The target is a PRC-barrel domain-containing protein from Virgibacillus siamensis.

Target sequence: MHYLTSTLKTYNIYATDGEMGKIHDLYFDDDKWGLRYVVVDSRKWLPGRRVLLSPASFDSIDSKEAFVKAKEDKETIRNSPKVPEGQPITREVEKSLTGYYGWGRYWTDSLVGGVQPRPYNDVRNEALAKDQIQQEMNLNEETNLDLRSADETMDYKVHADDGKLGHAADLVLDDHYWKMRYLIVESEGLPNENNYYVMDLEDVESVDWFEGDIYVRGSLDSIKQKRSYQAKEDILADL

Starting minibinder: SRAEQDARDRVEVGMLIVKINRMLNELEAKGVDVSEERELLEQITRDWNEGKDIRVTRRYAYHLLFLVRKIMREQ

The predicted pose of the binder on its target:
Amino acid sequence: MHYLTSTLKTYNIYATDGEMGKIHDLYFDDDKWGLRYVVVDSRKWLPGRRVLLSPASFDSIDSKEAFVKAKEDKETIRNSPKVPEGQPITREVEKSLTGYYGWGRYWTDSLVGGVQPRPYNDVRNEALAKDQIQQEMNLNEETNLDLRSADETMDYKVHADDGKLGHAADLVLDDHYWKMRYLIVESEGLPNENNYYVMDLEDVESVDWFEGDIYVRGSLDSIKQKRSYQAKEDILADL
Amino acid sequence: SRAEQDARDRVEVGMLIVKINRMLNELEAKGVDVSEERELLEQITRDWNEGKDIRVTRRYAYHLLFLVRKIMREQ
């Protein structure tokens, strides 16, 4: 199923024993667009820190009732490694979170498993998880992969081969692979025209995070011959 | 190599510091309170000058750039 990231930010997240807050932002890797974490607005019960959850901790998503259920209870989440508010998510923090929750590498599609409410109840499983985490961190260090947020990409300028198409208006998450699949582009058009276009993220050639520019494959004419939309929500019906 | 990538990252962070400083100057000229963002930039600049772990410093610099962009968008 596909979700606009703007719509997901209206969803409430529930632990097994109650509501934690709304999705505040989504973080993904800057190479494969894989969703790494959602950030929960937990200021009322865990002030001064952020609550981060991987899709590996998701039990279900209900689009009709606009909520996500996590596999963990509030006590497990409260005891998780701290991620201070106002600071970036560092590689050390990522290692600590993954080790605590026992998250598999769900973005490889083959390693997403059940996460125990408490980490590492079995010594054998703990040792294997630590080895896997260390190998992942070594690979990430070699590739210099970084985390980016959906909110960060908003309003980035989007360029086709032959000119500016518009700006980034949203991203679309695929919950089968837990990755961003599409970029929603809002073009500057005539009044009362359809101004939203859908770009497959496989057609993104590069992102300049320093300047806030996204470069997509294709000419303005070829992209604009595709269906355009007046509202972002209309796009999901066609996906 | 790692050393070559770290050297490129150091240049990039230096450019981020200059860019963010210009953005904060623009916001201050409009009367926007960015004192917290100024403190973060000063810390990033100190870490950069002292040769702290450049990969960590780079994540802080991009985080601050994102925060400042969001403030500017809301103006």

Every structure and every effect on binding described here comes from computation, not experiment.

Changing the binder's histidine 63 to valine, in helix 3, makes the modelled interaction much weaker. The histidine hydrogen-bonds to the backbone of the target's Gly86 and lies against Gln87 and Pro88, whereas valine reaches only Pro88. A short, branched side chain probably covers too little of this loop. The starting design remains the incumbent.

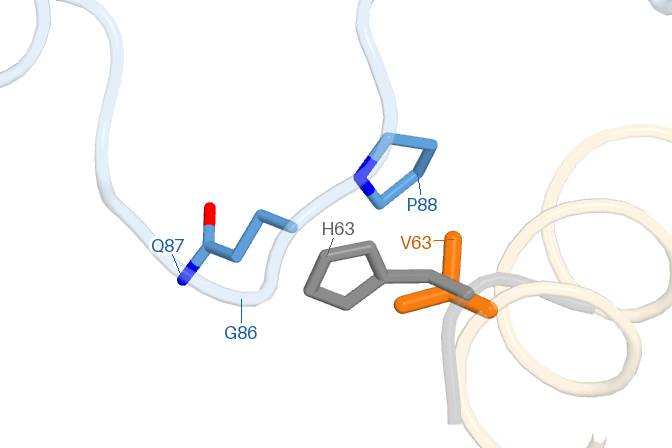
Histidine 63 to valine beside the target's Gly86, Gln87 and Pro88, with the old side chain gray, the new one orange and target residues blue. Throughout, dashed lines are the polar contacts of just the one model drawn; the text goes by what most predictions agree on, which may be fewer bonds.

Arginine 2 to lysine in helix 1, together with tyrosine 62 to asparagine in helix 3, gives a far poorer predicted binder. Lysine fails to keep the salt bridge to the target's Glu141, and asparagine trades packing against Trp209 for a hydrogen bond to Asp146. The binder shifts, and its Arg59 leaves the target's Pro88 and Thr90. Either substitution could be responsible, and neither is kept.

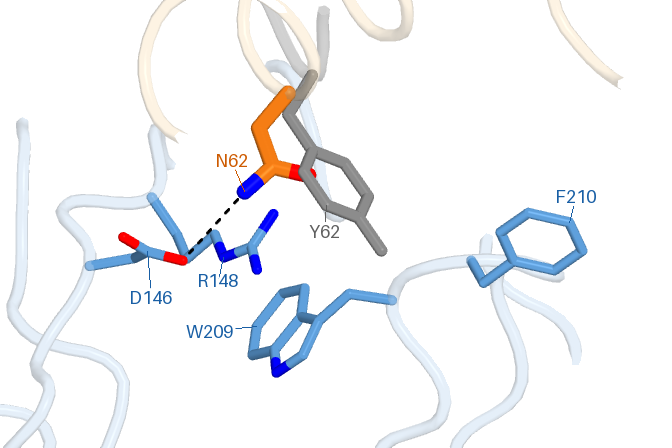
Tyrosine 62 to asparagine, with the target's Asp146, Arg148, Trp209 and Phe210.

With arginine 59 to glutamine, in helix 3, predicted affinity rises. The arginine packs against the target's Pro88 and Thr90, bonds to the Ile89 backbone and pairs with Glu94, but also sits near the positively charged Arg91. Glutamine retains only the Thr90 contact, and the binder's Tyr60 loses a hydrogen bond to the target's Gln87. Relief of charge repulsion may outweigh these losses. This variant becomes the incumbent.

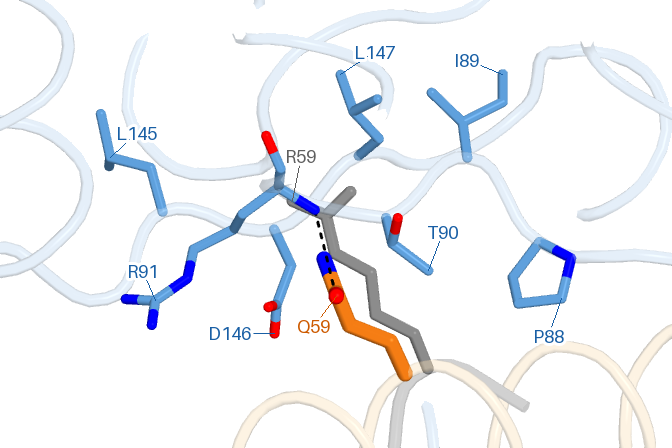
Arginine 59 to glutamine, near the target's Pro88, Ile89, Thr90 and Arg91.

Next door, arginine 58 to histidine sends predicted affinity sharply down. Arg58 also lies near a like charge, the target's Arg148, but it forms a salt bridge with Asp146, which the shorter, mostly neutral histidine only grazes. New contacts from the binder's Tyr62 and Arg69 do not appear to compensate, and the arginine stays.

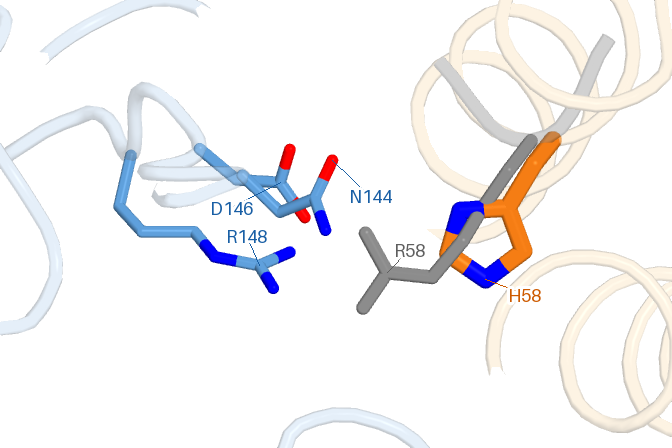
Arginine 58 to histidine, with the target's Asn144, Asp146 and Arg148.

Arginine 58 to glutamate likewise yields a much poorer predicted binder. No reliable placement emerges, so its contacts cannot be read. Reversing the charge would plausibly turn attraction to the target's Asp146 into repulsion. The incumbent stands.

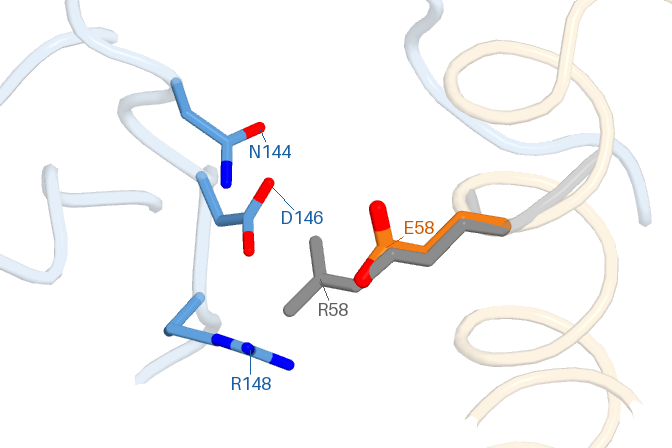
Arginine 58 to glutamate, overlaid on the earlier design's pose near the target's Asn144, Asp146 and Arg148.

The modelled interaction gets weaker with aspartate 9 to serine and lysine 19 to arginine, both in helix 1. Serine gives up a marginal contact with the target's Asn144, while arginine preserves both the packing against Phe210 and the salt bridge to Glu211. These small differences do not explain the decline, and the pair is dropped.

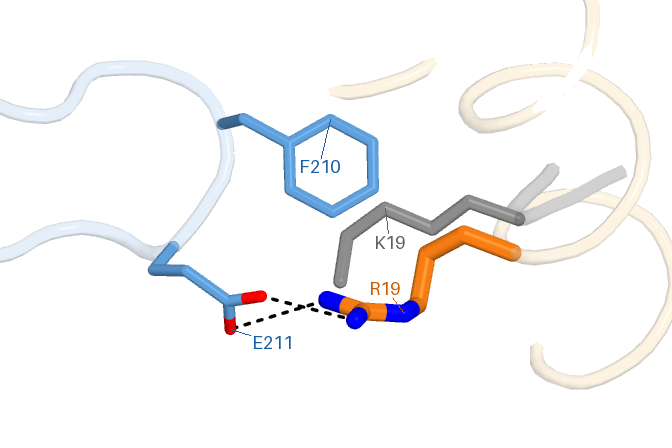
Lysine 19 to arginine, beside the target's Phe210 and Glu211.

Combining arginine 55 to leucine with tyrosine 62 to tryptophan, both in helix 3, leaves predicted affinity essentially unchanged. Leucine removes a positive charge near the target's Arg91, but also a hydrogen bond to the Glu141 backbone. The larger tryptophan ring spans Phe210 as well as Trp209. Elsewhere, the binder's Tyr60 and Phe66 gain contacts while His63 loses one. Gains and losses may cancel, and the incumbent is retained.

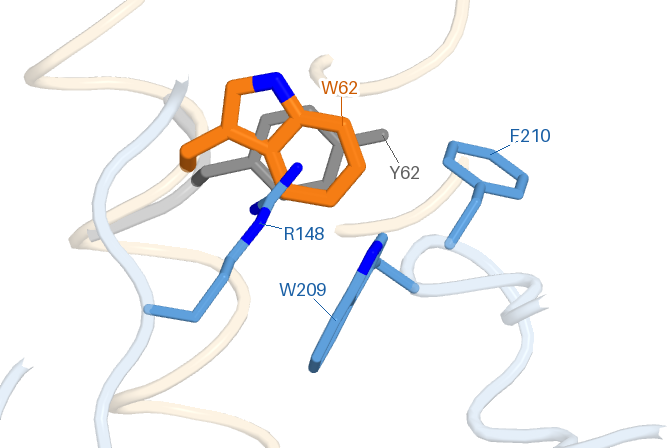
Tyrosine 62 to tryptophan, with the target's Arg148, Trp209 and Phe210.

Methionine 15 to isoleucine in helix 1, paired with phenylalanine 66 to alanine in helix 3, weakens the modelled interaction greatly. Isoleucine still meets the target's Phe210 and alanine still meets Glu152, though the binder's Gln59 slips off the target's Thr90. Removing the phenyl ring could leave the interface underfilled, but the isoleucine may also contribute. Both are discarded.

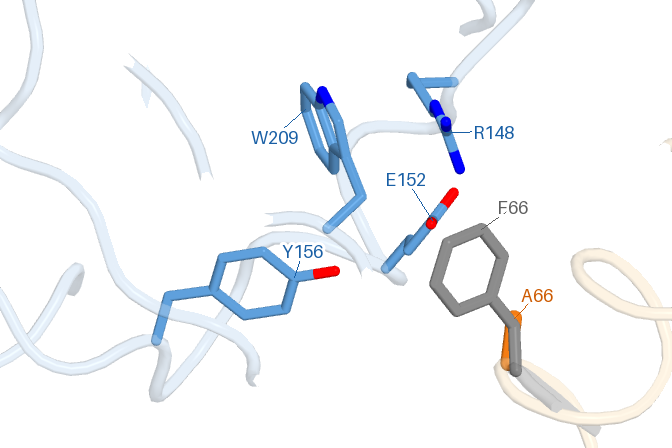
Phenylalanine 66 to alanine, among the target's Arg148, Glu152, Tyr156 and Trp209.

Predicted affinity falls steeply with leucine 16 to phenylalanine, in helix 1. Both side chains rest against the target's Phe210, and the binder's Tyr62 even gains a contact with the target's Arg148, so the contacts offer no explanation. The rigid ring may fit this space less well. Leucine is kept.

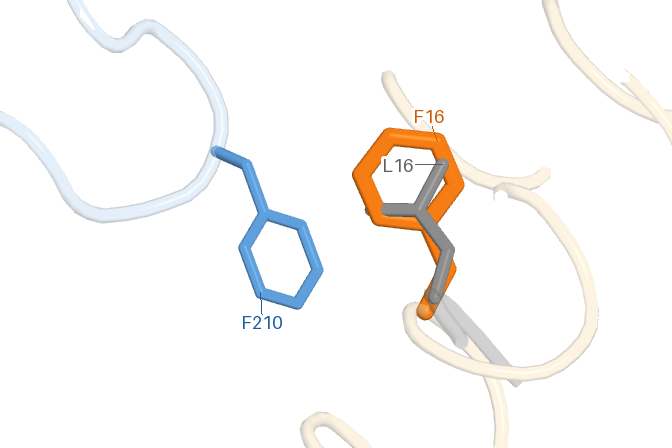
Leucine 16 to phenylalanine, beside the target's Phe210.

The variant carrying methionine 15 to lysine in helix 1 and histidine 63 to tyrosine in helix 3 is a better predicted binder. Lysine, which has a long hydrocarbon stem, maintains the packing against the target's Phe210. Tyrosine covers Gly86, Gln87 and Pro88 as histidine does, but its backbone hydrogen bond goes to Gln87 instead of Gly86. The binder's Tyr62 also reaches the target's Phe210. The benefit cannot be assigned to either substitution alone, and both enter the incumbent.

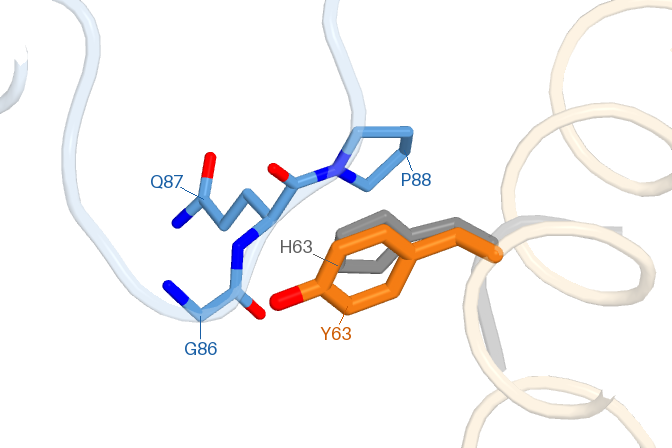
Histidine 63 to tyrosine, with the target's Gly86, Gln87 and Pro88.

Aspartate 9 to asparagine, in helix 1, leaves the modelled interaction about as strong as before. The aspartate has no stable partner in the incumbent, and asparagine merely brushes the target's Asn144, while the binder's Tyr62 loses touch with the target's Phe210. Position 9 seems peripheral, and the substitution is not adopted.

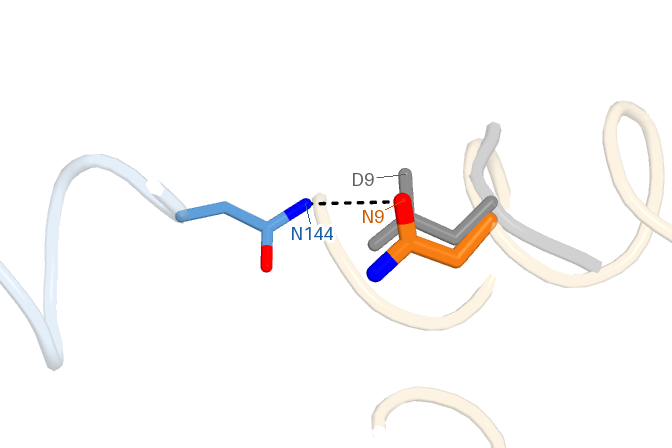
Aspartate 9 to asparagine, near the target's Asn144.

Arginine 58 to methionine with tyrosine 63 to threonine, both in helix 3, produces a large fall in predicted affinity. Methionine forfeits the salt bridge to the target's Asp146 and just skims Leu145. Threonine keeps Gln87 and Pro88 but loses Gly86 and the backbone hydrogen bond. The binder's Gln59 and Arg69 gain contacts, while its Arg73 separates from the target's Asp155. Both substitutions resemble earlier costly ones, so both may matter. Neither is carried forward.

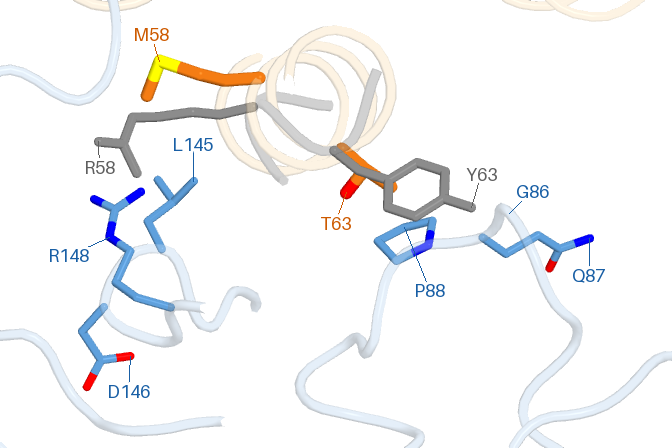
Tyrosine 63 to threonine and arginine 58 to methionine, with the target's Gly86, Gln87, Pro88, Leu145 and Asp146.

A far poorer predicted binder results from lysine 19 to asparagine in helix 1 plus tyrosine 63 to arginine in helix 3. Its position on the target is too uncertain to interpret. Asparagine cannot reproduce the salt bridge to the target's Glu211, and arginine removes the ring lying along Gly86 to Pro88, but their effects cannot be separated. The incumbent holds.

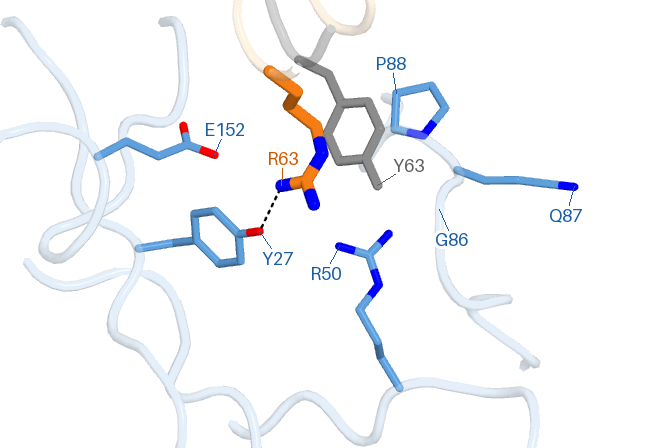
Tyrosine 63 to arginine, with the target's Arg50, Gly86, Gln87 and Pro88.

On its own, tyrosine 63 to aspartate makes the modelled interaction far weaker. Like valine, aspartate touches only the target's Pro88, losing Gly86, Gln87 and the backbone hydrogen bond. Across the variants at this position, the loop appears to prefer an aromatic ring that can also donate a hydrogen bond. Tyrosine stays.

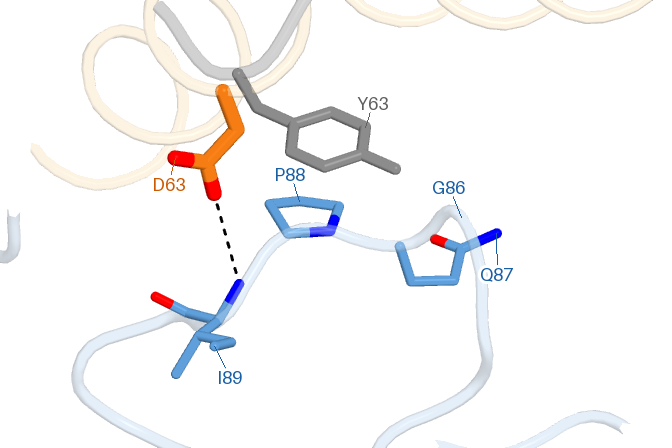
Tyrosine 63 to aspartate, beside the target's Gly86, Gln87, Pro88 and Ile89.

Leucine 40 to lysine, in helix 2, raises predicted affinity. Leucine scarcely reaches the target's Gly86, whereas the longer lysine donates a hydrogen bond to its backbone. The binder's aromatic residues also gain target contacts: Tyr62 with Arg148, Phe66 with Asp151, and Tyr63 through a hydrogen bond to Arg50. The added anchor may help seat helix 3. This variant becomes the incumbent.

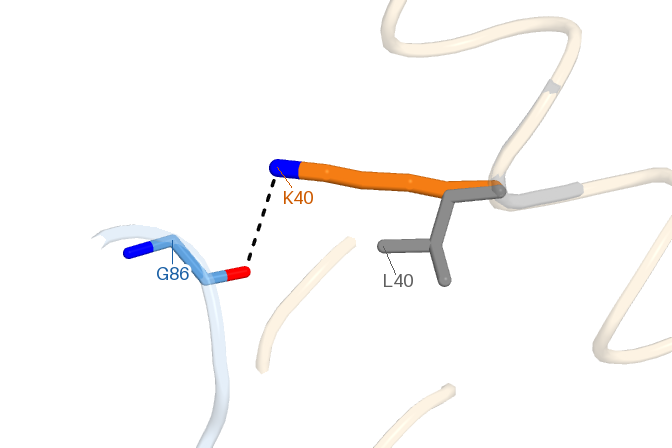
Leucine 40 to lysine, next to the target's Gly86.

When arginine 69 to histidine is introduced in helix 3, the modelled interaction gets much weaker. Arginine hydrogen-bonds to the target's Tyr156 and to the backbone of Trp209 and Phe210, while histidine holds no lasting contact. It probably lacks the reach and the multiple donors that this site needs. The substitution is rejected.

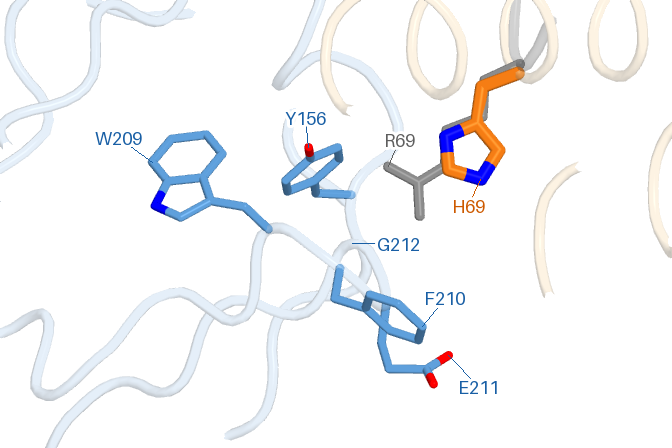
Arginine 69 to histidine, with the target's Tyr156, Trp209, Phe210 and Glu211.

The best design overall carries methionine 15 to lysine, leucine 40 to lysine, arginine 59 to glutamine and histidine 63 to tyrosine. It is a far better predicted binder than the starting design, and its interface is modelled with confidence.

Final sequence: SRAEQDARDRVEVGKLIVKINRMLNELEAKGVDVSEEREKLEQITRDWNEGKDIRVTRQYAYYLLFLVRKIMREQ

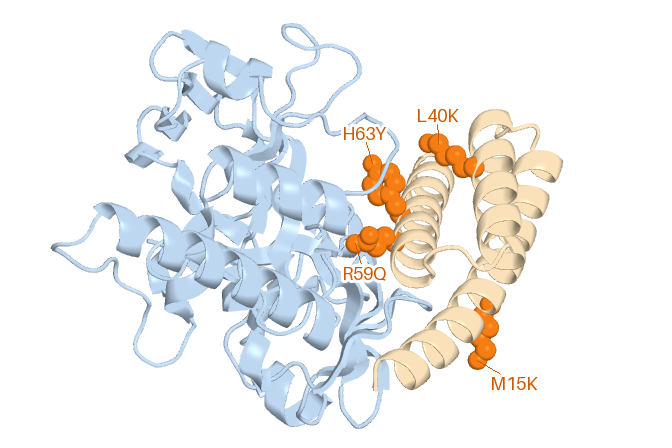
The final complex, with the target pale blue, the binder pale orange and side chains that differ from the start as orange spheres.

The predictions favor a binder whose helix 3 carries most of the interface. They call for arginine at 58, paired with the target's Asp146, and arginine at 69, bonded to the target's Tyr156 and the Trp209 and Phe210 backbone. At 59, near the target's Arg91, neutral glutamine is preferred to arginine. The target's Gly86 to Pro88 loop favors a hydrogen-bonding ring at binder position 63, tyrosine in the best design, supported by lysine at 40.

Around the target's Phe210, the predictions favor leucine at binder position 16, flanked in the best design by lysines at 15 and 19, the latter also pairing with the target's Glu211. Aromatic residues at 62 and 66 seem worth keeping, although the evidence comes only from paired substitutions, and Arg73 supplies a salt bridge to the target's Asp155. The clearest things to avoid are short side chains at 63, phenylalanine at 16, and replacing the arginines at 58 and 69.